Q: How can an antibody grip a site that mixes exposed hydrophobic side chains, charges of both signs and polar loop backbone? The target is a DUF6036 family nucleotidyltransferase from Bacteroidota.

Target sequence: MILKNENFRQEEFNRRVEMEYLGKSVYLVTVEDLLISKLIWIQVLQSAIQIQDIKNLAELDTLDWEYINKWVKELKLATFNLF

Starting Fv: VH: EVQLQQSGAELVRPGSSVKISCKGSGYGFELSAINWVKQRPGQGLEWIGQIDMFDGKTNYNGKFKGKATLTADKSSSTAYMQLSSLTSEDSAVYFCASPSDYSQRIMGFWGQGTSVTVSS VL: DIVLTQSPASLTVSLGQRATISCRASESVIRRGLDQMHWYQQKPGQPPKLLIYRASDLASGIPARFSGSGSRTDFTLTINPVEADDVATYYCQQGSSFPLTFGGGTKLEIK

Backbone model:
């Protein structure tokens, strides 16, 4: 039996973007996965900073909403009216 | 369950202002965008605008810019709508509504309505 | 502004029949991957009540004889079978762009 949150964390890890910064390889989570991760966090603790970050991320024009909506549904996340 | 209680009916004179309130209770109200809707007797529904209870950001229907002013008081869980320079065209029932399913643009829970009558 | 056109303006049906109400949007109502079309019931002297959201999702406490369908610009509310309690005016509402807009309403009556 696979926990649904663990499946997301595995997919988040696999979707990280490698890029070069100051001559070193760094890995960045996608903006979609960042939004989902922050949404997971506020299920437990609803901090003003995280709430504002989710609102700001949701205003980006380039988001893959099909992907985000999939994980919101699969993880049964409350969105707190943020998007 | 979210409950919205609006202030009582208003009978006012042309040219005056009125401020109606929408007090919320229940889970999630402080993160809601509160919508305001006008309905004249025997007529349909007209969206006035919304106010985000968390950050105070407003969005107005252009038809109501200068007529309606939306404000919020987080500490009392109350949204307000002020209508200014009242005319007979402003005589209507005004509803507040809060989201359902965590979408700011779905009106899942409605107040009972506030009747405003502008008479000379 | 997105204009929503409901048809018919009024509808008379017999108990137990199917009622079908149409809502057409002047442009697509997809926002963030979902059809932002919502349906409300309003009985005289009462506030509107949410029936269907995002085209086809049934709101909490609403009987399954209410259903919604459609996508992008063309949407339908179906009541099957119609019961006496369904006498009301029905409104569609789009949530895809500001200003939020409503259809003109459809009055349902029982024959």

A: It has to cover the nonpolar surface while finding partners for the polar groups it buries. All structures here are computed, so every effect on binding is a prediction. Numbering is sequential along each chain; binder residues carry VH or VL, and unlabelled residues are the target's.

Q: What does VH Y102E do in the first trial?

A: Predicted affinity is about unchanged, so the starting design remains the parent, the best so far. Both residues hydrogen-bond to N81 through their own backbone, which may explain why the side chain matters little.

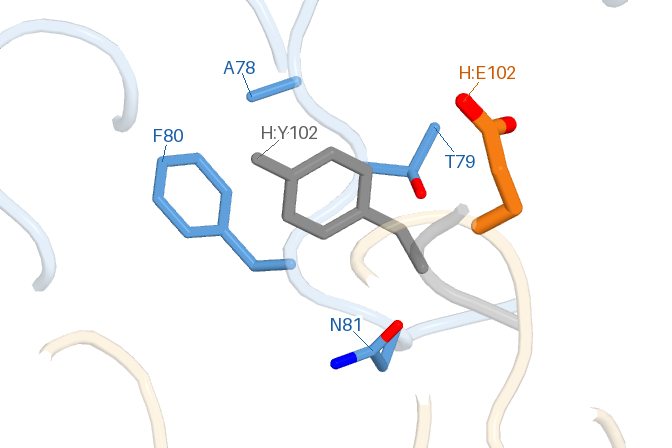
VH Y102E near target A78, T79, F80 and N81, with the old side chain gray, the new one orange and target residues blue. These views use one predicted model apiece and draw its polar contacts as dashes; only those that persist from model to model count as bonds in the text.

Q: What about VH L31F with VH D55I?

A: Predicted affinity decreases, and the parent stays. In CDR-H1, the leucine rests against I51 and F80; in CDR-H2, the aspartate forms a salt bridge with K55. The variant cannot be placed reliably. Isoleucine cannot pair with a charge and phenylalanine may be too bulky, so either could be responsible.

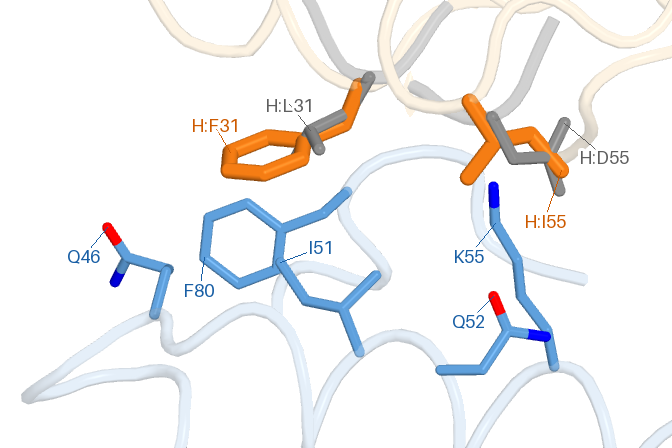
VH L31F and VH D55I with target Q46, I51, K55 and F80.

Q: And VH Q104N with VL G33E?

A: This pair scores above the parent and replaces it. In CDR-L1, glycine only grazes W65 and N69, whereas glutamate lies against W65 and E66. In CDR-H3, the shorter amide keeps its hydrogen bond to the N81 backbone, though VH Y102 loses its bond to N81. The added VL contact may explain the gain, but neither edit is tested alone.

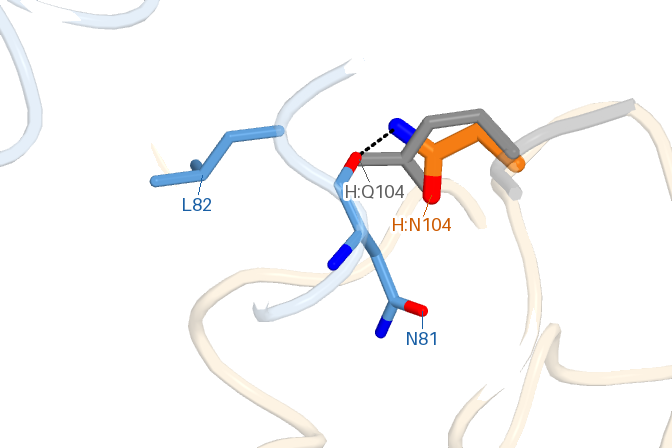
VH Q104N beside target N81 and L82.

Q: How does VH D101Y fare?

A: Predicted affinity increases, and the edit is carried forward. The CDR-H3 aspartate hardly reaches N81, while tyrosine meets A78. Elsewhere, VH Y27 gains a hydrogen bond to the Q43 backbone, and VH L31 gains contact with Q46 and a backbone bond with N81. VH S32, VH P99 and VH S100 lose contacts with N81, so the benefit may involve a wider resettling.

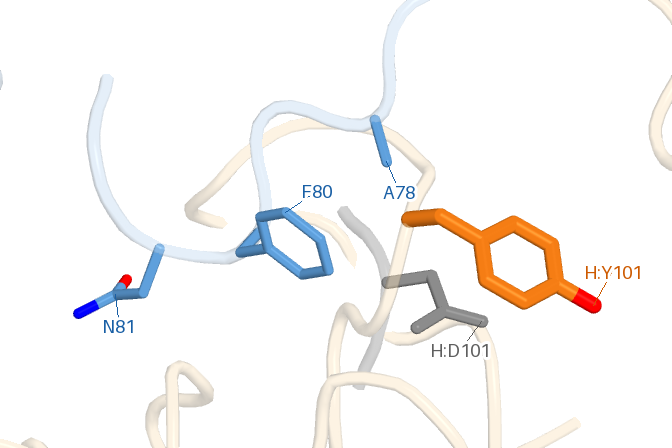
VH D101Y with target A78, F80 and N81.

Q: What happens with VH Y101Q and VH Y102D?

A: The variant scores level with the parent, which is kept. Glutamine only brushes N81, and aspartate preserves the backbone bond that VH Y102 now makes to T79. VH Y27 loses its hold on Q43 and F80, but other contacts form with N81 and F83. Neither tyrosine seems essential, so the previous gain may owe something to removing VH D101.

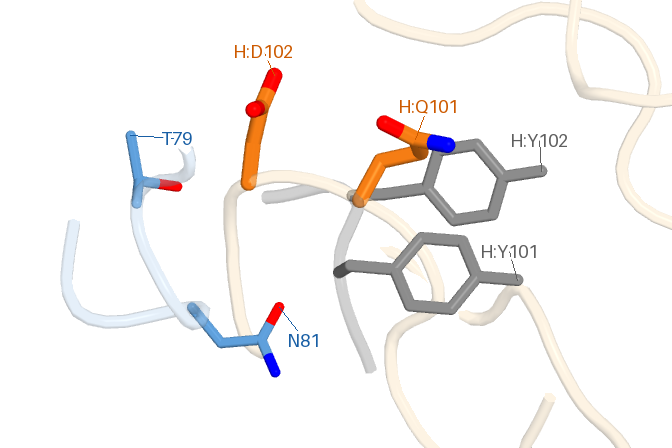
VH Y101Q and VH Y102D near target T79 and N81, with the old binder laid onto the new pose.

Q: What about VH L31H with VL L34Y?

A: Predicted affinity is far lower, and both edits are dropped. VH L31 sits against Q46, I51 and F80, and VL L34, in CDR-L1, against N69. The variant has no trustworthy pose, so a poor fit of rigid, more polar rings in place of the leucines is only a guess.

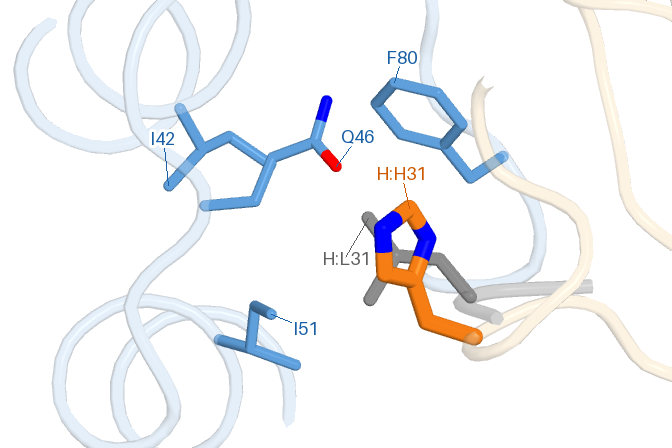
VH L31H near target I42, Q46, I51 and F80, with the variant laid onto the parent's pose.

Q: What does VL E33D do?

A: It is predicted to diminish binding, so glutamate stays. Both acids contact W65, but the shorter aspartate puts its charge close to E66, suggesting repulsion. The contacts that VH Y27 and VH L31 gained with Q43, Q46 and N81 also disappear.

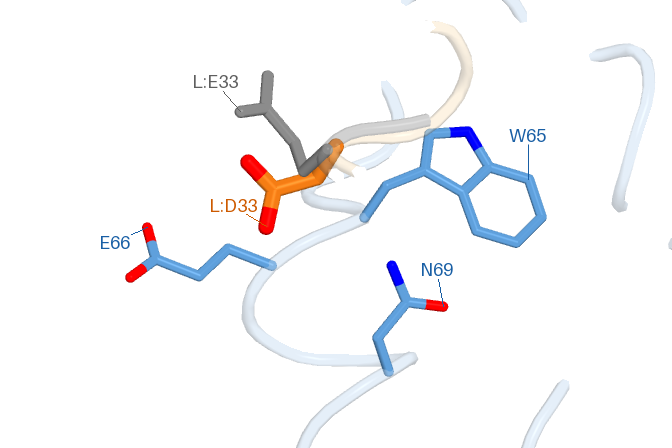
VL E33D beside target W65, E66 and N69.

Q: And VH P99T with VH N104Q?

A: Predicted affinity increases greatly, making this the parent. Threonine, like proline, makes only marginal contact. The asparagine touches N81 and F83, but the restored glutamine lies along N81, L82 and F83. It hydrogen-bonds to the backbone of N81 and L82, while its own backbone pairs with that of F80 and F83.

The starting design has this glutamine without so rich a network. Replacing proline may free CDR-H3 to use the longer amide, though the trial cannot divide the credit.

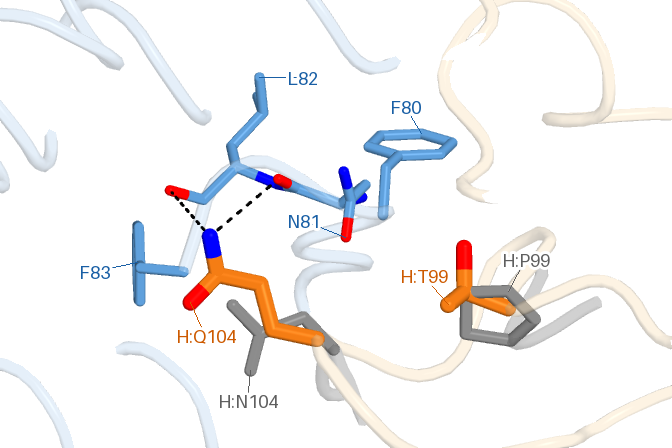
VH N104Q and VH P99T with target F80, N81, L82 and F83.

Q: How do VH Y27F and VH D52G fare together?

A: They score far below the parent and are discarded. The variant's pose is uncertain, but phenylalanine lacks the hydroxyl with which VH Y27 bonds to the Q43 backbone. Glycine lacks the carboxylate that links VH D52, in CDR-H2, to K55 and N81. Either loss could be costly.

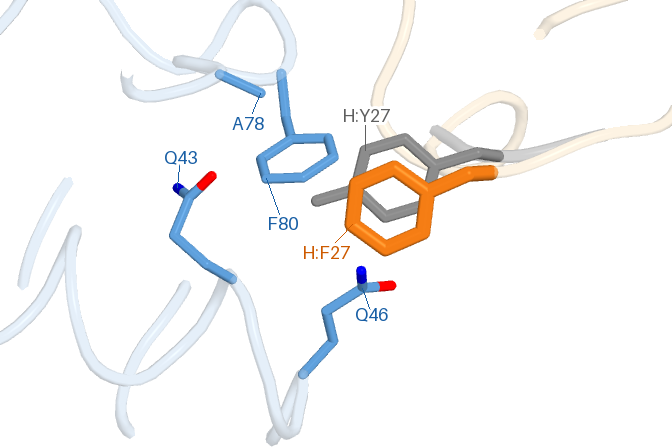
VH Y27F near target Q43, Q46, A78 and F80.

Q: What about VH Q104P alone?

A: Predicted affinity is lower, so glutamine remains. Proline still touches N81 and F83, but the hydrogen bonds at this position vanish, as fits a residue with neither a backbone NH nor a side-chain amide. New backbone bonds from VH Y101 to T79 and F80 apparently do not compensate.

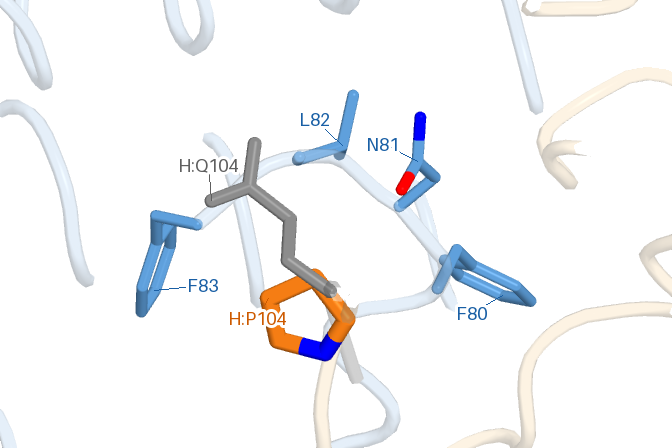
VH Q104P beside target F80, N81, L82 and F83.

Q: What happens with VH S32E and VL L34G?

A: Predicted affinity decreases sharply, and the parent stands. The CDR-H1 serine sits at the edge of N81, where a larger, charged residue might not fit. Glycine removes the side chain that covers N69. Without a dependable model of the variant, both explanations are tentative.

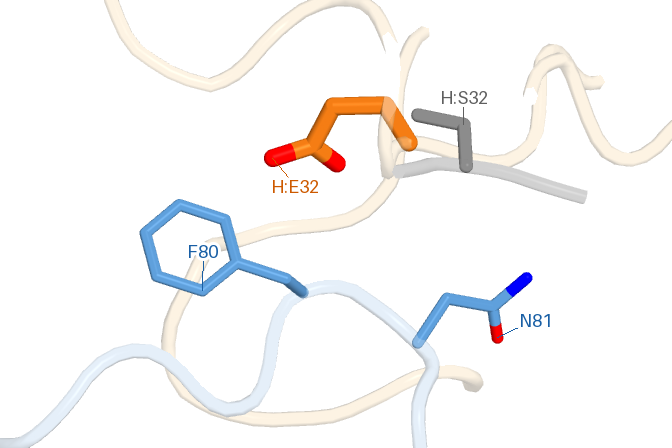
VH S32E near target F80 and N81.

Q: And VH A33T with VH F54V?

A: The pair is predicted to diminish binding greatly and is not kept. The CDR-H2 phenylalanine spans A48, I51 and K55, whereas valine scarcely reaches K55. In CDR-H1, threonine turns alanine's contact with N81 into a hydrogen bond. VH Y27 and VH T99 also gain bonds, while VH L31, VH D52 and VH Q104 lose some. Plausibly, reshuffled polar contacts cannot replace the ring's broad nonpolar cover.

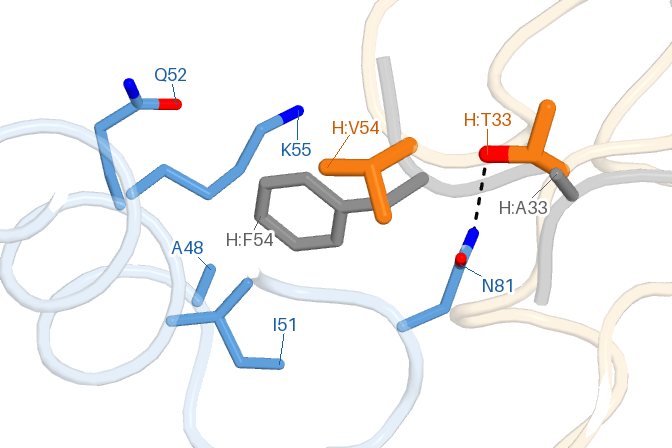
VH F54V and VH A33T with target A48, I51, K55 and N81.

Q: What about VH S100D with VL L34V?

A: This variant scores far below the parent, which stays. Serine and aspartate alike only skim F80, while the shorter valine gives up most of leucine's contact with N69. VH Y101 gains a backbone bond to T79, but VH L31 loses its bond to N81, and VH Q104 those to F80 and L82. The cost could lie in that thinner network, the smaller VL side chain or both.

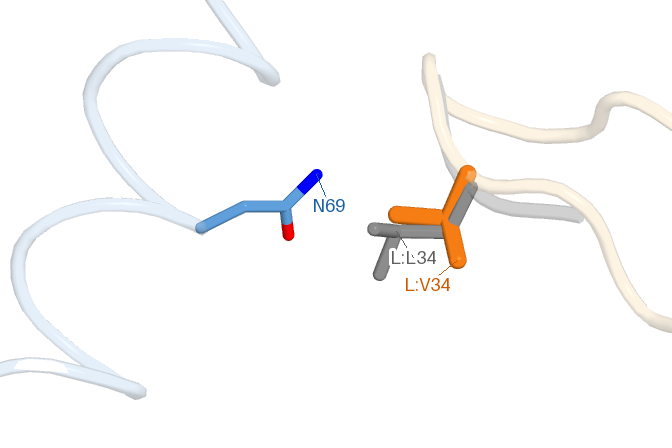
VL L34V beside target N69.

Q: How do VH Y27Q and VL R32N fare?

A: Predicted affinity is much lower, and neither is retained. The CDR-L1 arginine forms a salt bridge with E59, bonds to the A58 backbone, leans on W65 and bonds to N69 through its own backbone. Asparagine lacks its reach and charge, while glutamine lacks the ring that VH Y27 sets against F80. These are possible causes only, since the variant's placement is unreliable.

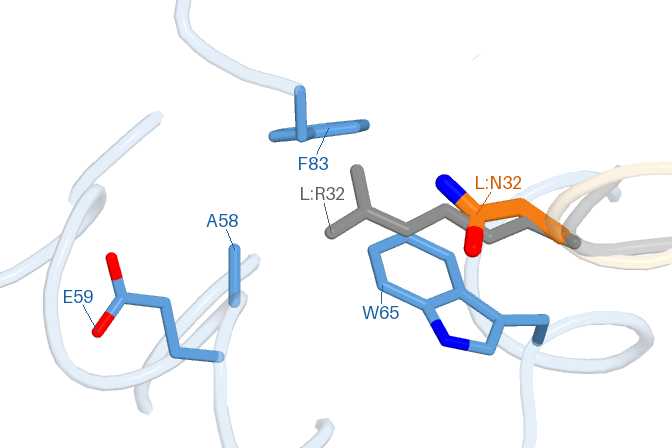
VL R32N with target A58, E59, W65 and F83.

Q: And VH S103N with VL E33L?

A: Predicted affinity is essentially the same, so the parent is unchanged. Asparagine, like serine, stays at the fringe of T79, F80 and F83. Leucine keeps glutamate's contact with W65 and adds E66, suggesting that this position needs no negative charge. Added contacts from VH T99 to N81 and VH Y101 to T79 bring no clear benefit.

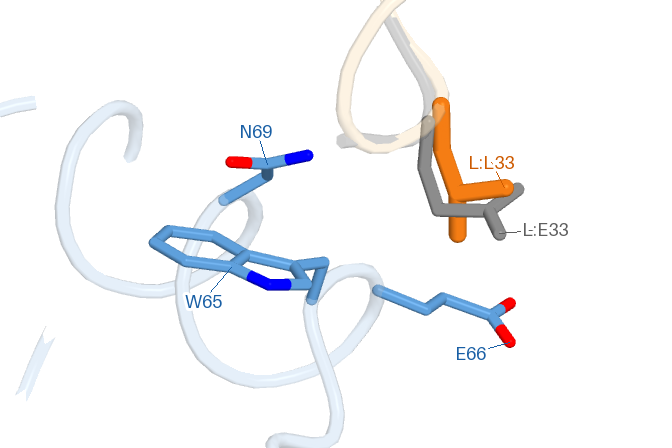
VL E33L beside target W65, E66 and N69.

Q: Which design is best overall?

A: The current parent, carrying VH P99T, VH D101Y and VL G33E, with VH Q104 restored. It scores far above the start, and its interface is modeled with confidence.

Final Fv: VH: EVQLQQSGAELVRPGSSVKISCKGSGYGFELSAINWVKQRPGQGLEWIGQIDMFDGKTNYNGKFKGKATLTADKSSSTAYMQLSSLTSEDSAVYFCASTSYYSQRIMGFWGQGTSVTVSS VL: DIVLTQSPASLTVSLGQRATISCRASESVIRRELDQMHWYQQKPGQPPKLLIYRASDLASGIPARFSGSGSRTDFTLTINPVEADDVATYYCQQGSSFPLTFGGGTKLEIK

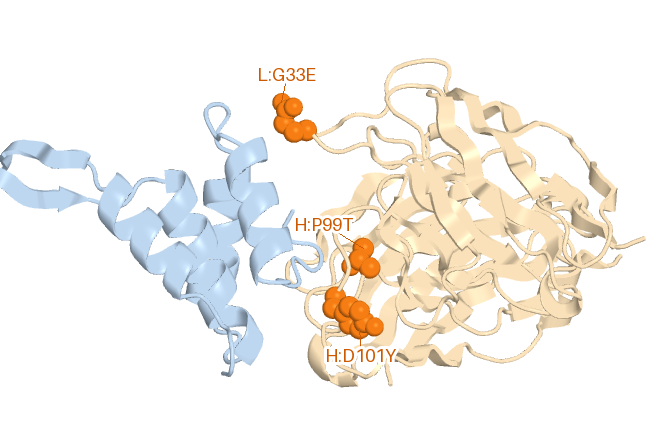
The final complex, with the target pale blue, the binder pale orange and side chains that differ from the start as orange spheres.

Q: What does this target want from a binder?

A: The predictions favor hydrogen bonds to the target backbone from F80 to F83, made by VH Q104 in a loop that also carries VH T99. They favor nonpolar cover over A48, I51 and F80 from VH Y27, VH L31 and VH F54, with VL L34 against N69. They also favor complementary charges: VH D52 and VH D55 at K55, and VL R32 at E59. Most of this evidence comes from paired edits, so individual contributions are uncertain.

VH position 102 appears tolerant, VH position 101 prefers tyrosine to aspartate, and VL position 33 accepts glutamate or leucine against W65. The predictions argue against aspartate near E66, proline at VH position 104, shrinking the hydrophobic contacts, swapping the interface leucines for rings and removing the salt bridges.